Engineer: The target is the flagellar protein FlaF from Magnetospirillum: MRQPASPYGAYERMQATGLKGRAGEAMAFVRAANALEAACRAPVSRAILDNALKRNQKLWTLVQIEVTAPDHPLPAPIRANLLDLSRFVDHQTIKALSSGRPDDARCLIEIDREIAAGLMA

The starting binder is a nanobody: DVQLVESGGGLVQAGGSLRLSCAASGFTVMIANMYWGRQAPGKGREWVSGIYFFEGGTAYASSVKGRFTISRDNAKNTLYLQMNNLKPEDTALYYCAKYSLFFPGVIDYWGQGTQVTVSS

Where do they meet?

Analyst: Mainly on a helical surface of FlaF, where hydrophobic residues such as I78, L85, F88, I111 and I115 lie beside the acidic E110 and E114. The target's N-terminal segment also touches the binder. Numbering runs sequentially along each chain, not by an antibody scheme. Every structure and outcome here is computed rather than measured.

Engineer: Call the best design so far the template. In the binder's CDR1, I31 rests against target F88, C107, E110 and I111. What does I31R do?

Analyst: The mutant is predicted to bind more weakly. It has no reliable pose, but a long, charged side chain probably suits this largely hydrophobic patch poorly.

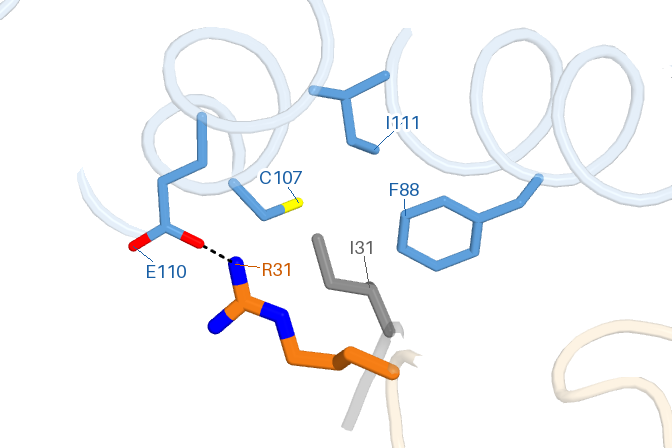
I31R beside target F88, C107, E110 and I111, with the old side chain gray, the new one orange and target residues blue. Only one of the repeated predictions is pictured each time, with dashes for its possible hydrogen bonds; the text goes by what most predictions agree on, which may be fewer bonds.

Engineer: And I31L, in the same patch?

Analyst: It also ranks worse, with its placement uncertain. Leucine is about as large and hydrophobic as isoleucine, so the site may prefer isoleucine's branching near the backbone.

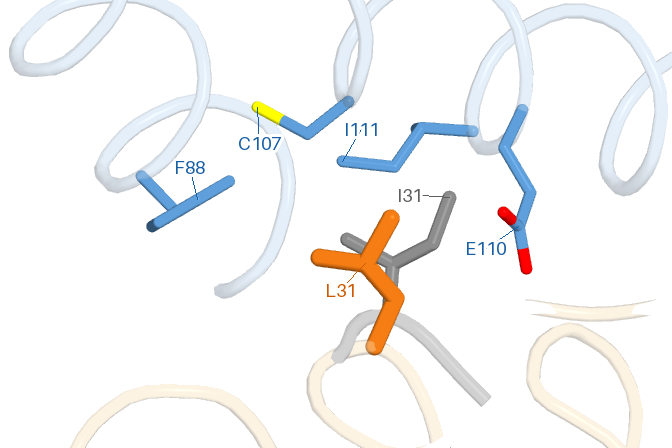
I31L beside target F88, C107, E110 and I111.

Engineer: Suppose I31L comes with N33M. Binder N33 only grazes target Y8.

Analyst: The pair is expected to reduce affinity, and gives no dependable pose. Methionine does not rescue the leucine mutant, though its own effect is unclear. The starting design remains the template.

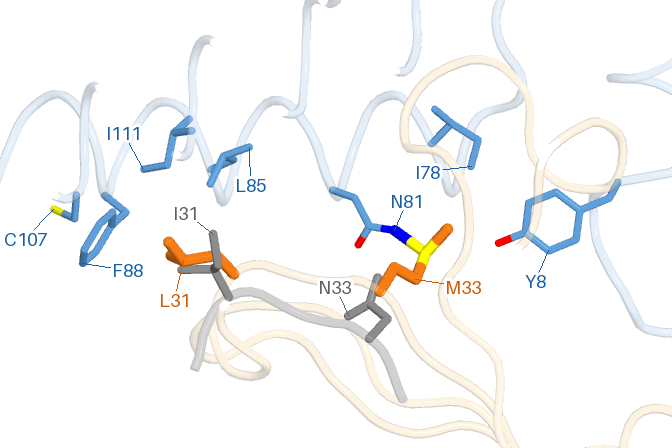
I31L and N33M with target Y8, L85, F88, C107 and I111.

Engineer: In CDR3, Y99 hydrogen-bonds to target S6. What about Y99E?

Analyst: It ranks better and becomes the template. E99 has no lasting target contact, but the binder shifts. Its F54 trades target H91 for R87, and its P104 reaches I78, while W47 leaves target A5 and F102 loses a backbone hydrogen bond to target N81. The benefit may come from this repositioning.

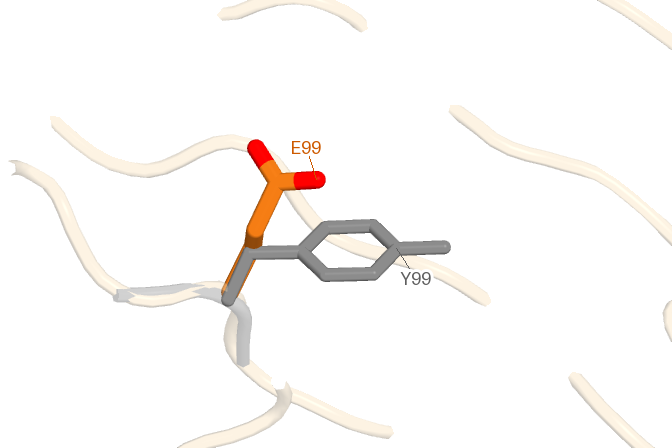
Y99E, with the old binder laid onto the new pose and no target residue close enough to draw.

Engineer: Neither A59 in CDR2 nor S100 in CDR3 touches the target consistently. How do A59Y and S100H fare together?

Analyst: This mutant is predicted to bind far more tightly, and both mutations carry forward. Y59 lies against target M1, Q3 and P4, while H100 finds no regular partner. The pose moves again, bringing framework R45 onto target P7 and W47 onto P4 and S6, while binder F102 leaves target L82. Target E114 loses its salt bridge with binder K98, but also its proximity to the like-charged binder D108. This comparison cannot assign credit to either mutation.

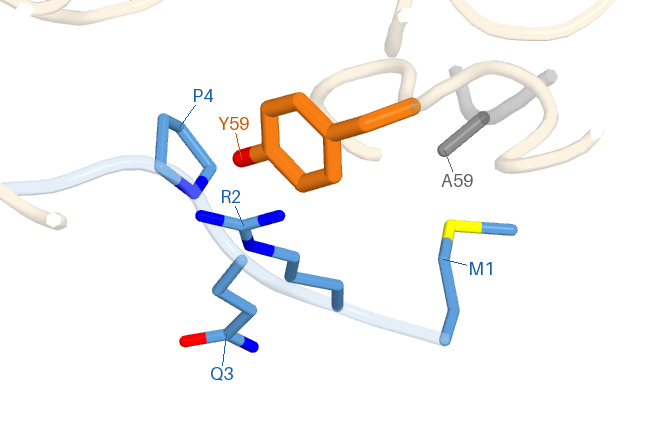
A59Y beside target M1, R2, Q3 and P4.

Engineer: CDR2's F54 now sits against target R87, F88 and H91. What happens with F54G?

Analyst: It ranks worse. Glycine only brushes F88, so the likely cost is the lost ring covering that stretch of helix.

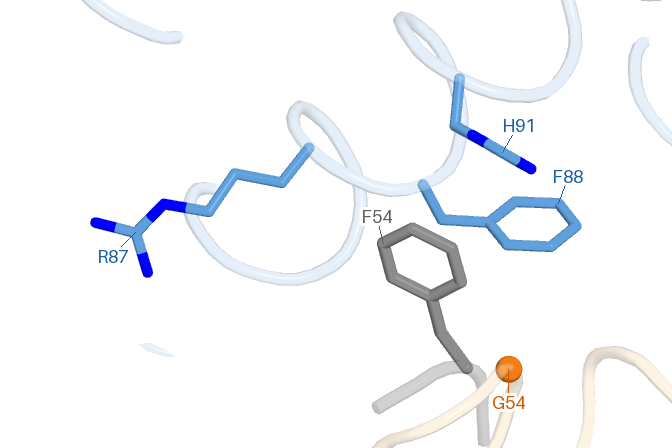
F54G beside target R87, F88 and H91.

Engineer: Its neighbor F53 contacts target D84, L85 and F88, and Y59 lies on the target's N-terminus. What about F53N with Y59F?

Analyst: Predicted binding is far weaker, and no trustworthy pose emerges. Replacing a ring with a small polar amide beside L85 and F88 is a plausible cause, but the loss of Y59's hydroxyl cannot be separated from it.

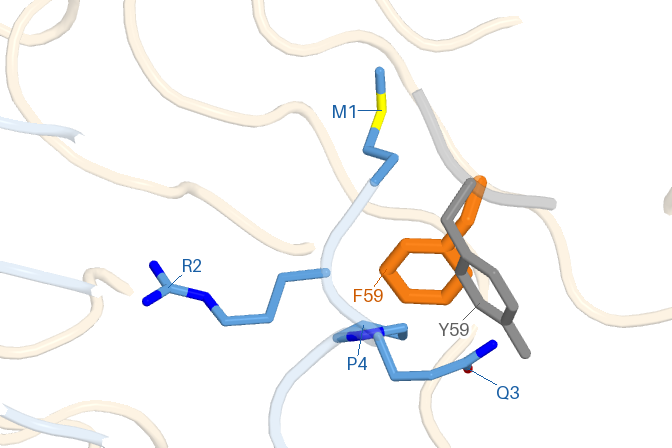
Y59F beside target M1, R2, Q3 and P4.

Engineer: And F53H with V106W? V106, in CDR3, touches target Y11.

Analyst: That ranks far worse too. H53 keeps target D84 but loses L85 and F88, while W106 touches target Y11 and R13. Both F53 mutants fit a need for a hydrophobic ring there, although each carries a second mutation.

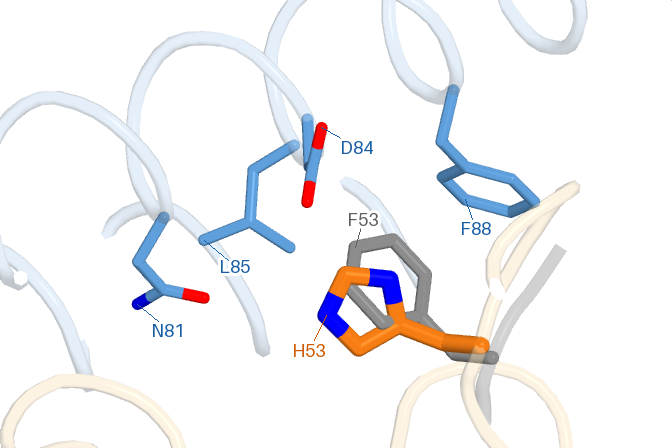
F53H beside target N81, D84, L85 and F88.

Engineer: In this template, CDR1's N33 makes only a glancing contact with target R2. What does N33P do?

Analyst: It is expected to reduce affinity sharply, and the pose becomes uncertain. That faint contact cannot explain it. Proline restricts the backbone and removes an amide hydrogen, so it may distort the end of the loop.

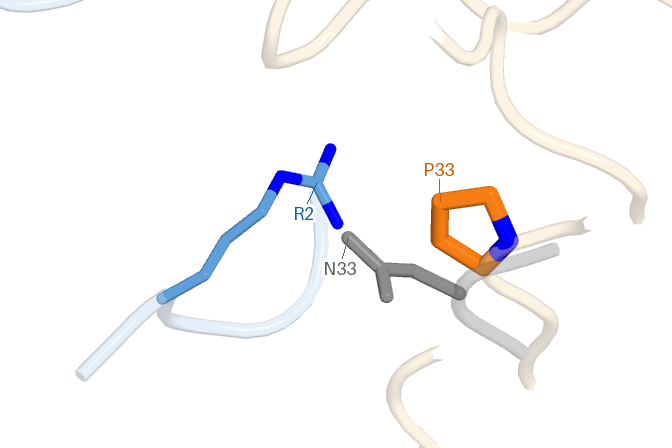
N33P beside target R2.

Engineer: In CDR3, L101 contacts target L85, I111, E114 and I115, with a backbone hydrogen bond to N81. F103 contacts target Y11, M14, L19, I78 and A121. How about L101K with F103Y?

Analyst: The mutant ranks worse. K101 keeps the backbone bond and forms a salt bridge with E114, but loses I111. Y103 hydrogen-bonds to the backbone of target G118, but loses Y11 and A121. Perhaps the new polar bonds do not repay the lost packing and the cost of shedding water, though either mutation could be responsible.

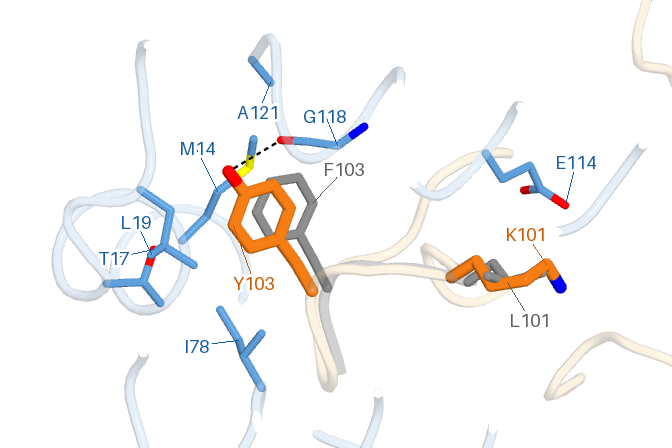
L101K and F103Y with target M14, L19, I78, E114, G118 and A121.

Engineer: CDR2's Y52 leans on target R2 and hydrogen-bonds to its backbone. What about Y52T?

Analyst: It is predicted to bind more weakly. Threonine makes no persistent contact, probably because it is too short to reach the target. Binder F54 also loses target R87.

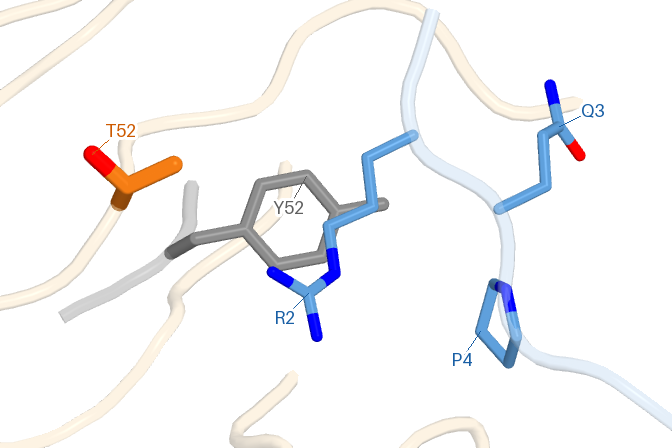
Y52T beside target R2, Q3 and P4.

Engineer: A32, in CDR1, has no consistent contact. What does A32Y do?

Analyst: It is expected to enhance affinity and joins the template. Y32 lies against target E110 and hydrogen-bonds to it. Reaching that glutamate apparently outweighs the framework contacts lost with target S6 and P7.

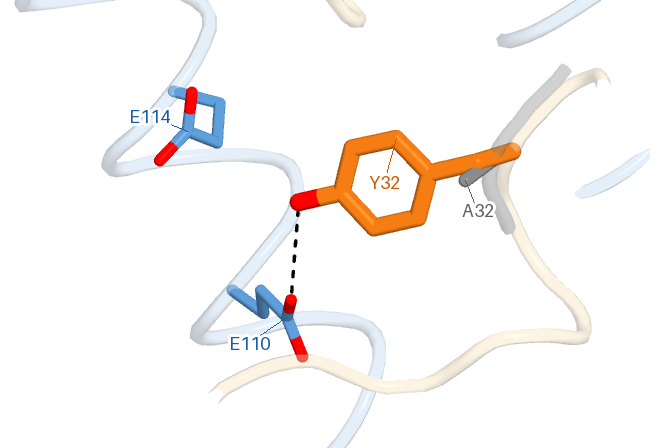
A32Y beside target E110 and E114.

Engineer: Binder Y59 now touches target M1 and Q3. What if it reverts, as Y59A?

Analyst: The ranking is essentially unchanged, and the template keeps Y59. Alanine loses those contacts, so they seem dispensable here. This hints that S100H mattered in the earlier pair, though its contacts do not explain why, and Y32 has since changed the background.

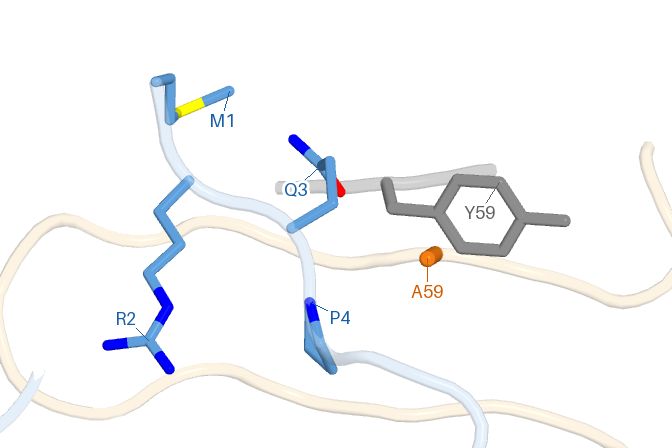
Y59A beside target M1, R2, Q3 and P4.

Engineer: CDR3's F102 nestles among target I78, I115, G118 and L119. How does F102Q fare?

Analyst: It ranks far worse. The pose shifts, and glutamine touches target L19 and I115 while hydrogen-bonding to the backbones of E114 and I115. Those bonds seem a poor substitute for a ring filling a hydrophobic pocket.

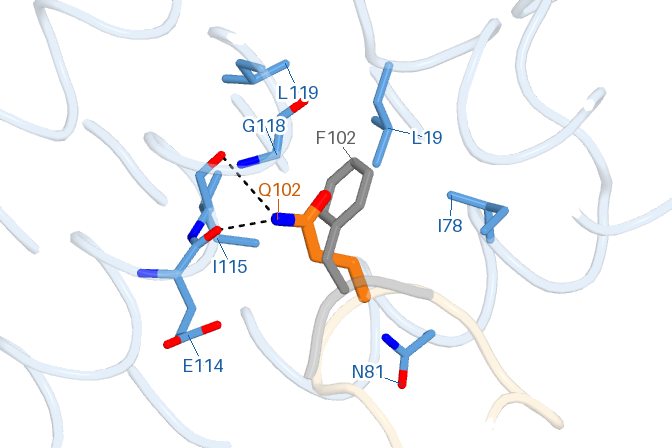
F102Q among target L19, I78, E114, I115, G118 and L119.

Engineer: And F54N, where the binder's ring covers target R87, F88 and H91?

Analyst: It is predicted to bind more weakly. Asparagine retains only F88. As with glycine, the smaller residue probably covers too little of the helix.

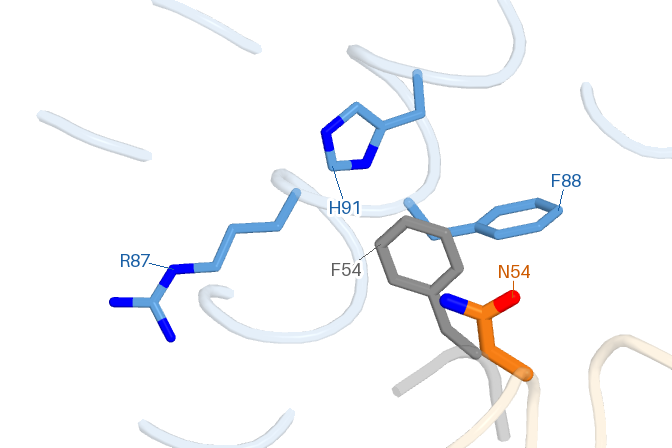
F54N beside target R87, F88 and H91.

Engineer: Which design is best overall?

Analyst: The template carrying A32Y, A59Y, Y99E and S100H. It ranks far better than the start, and its interface is predicted with confidence. Its sequence is: DVQLVESGGGLVQAGGSLRLSCAASGFTVMIYNMYWGRQAPGKGREWVSGIYFFEGGTYYASSVKGRFTISRDNAKNTLYLQMNNLKPEDTALYYCAKEHLFFPGVIDYWGQGTQVTVSS

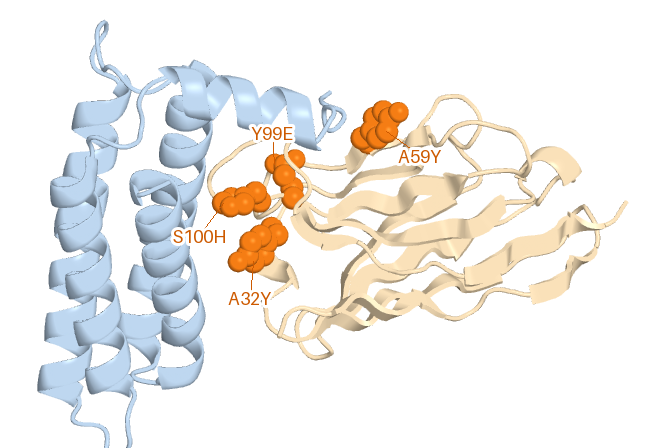
The final complex, with the target pale blue, the binder pale orange and the side chains of A32Y, A59Y, Y99E and S100H as orange spheres.

Engineer: So what does FlaF want from a binder?

Analyst: The predictions favor well-fitted hydrophobic side chains on its helices. Single mutations support binder I31 against target F88, C107 and I111, binder F54 across target R87, F88 and H91, and especially binder F102 among target I78, I115 and L119. Paired mutations suggest, less firmly, keeping the binder's F53, L101 and F103 nonpolar.

Around that core, they favor tyrosine at binder position 32, reaching target E110, and tyrosine over threonine at 52. Binder E99 and perhaps H100 appear to help indirectly, while position 59 accepts alanine or tyrosine.

They disfavor arginine or even leucine at binder position 31, proline at 33, small residues at 54, and trading hydrophobic packing for polar groups, even when the trade adds hydrogen bonds or a salt bridge.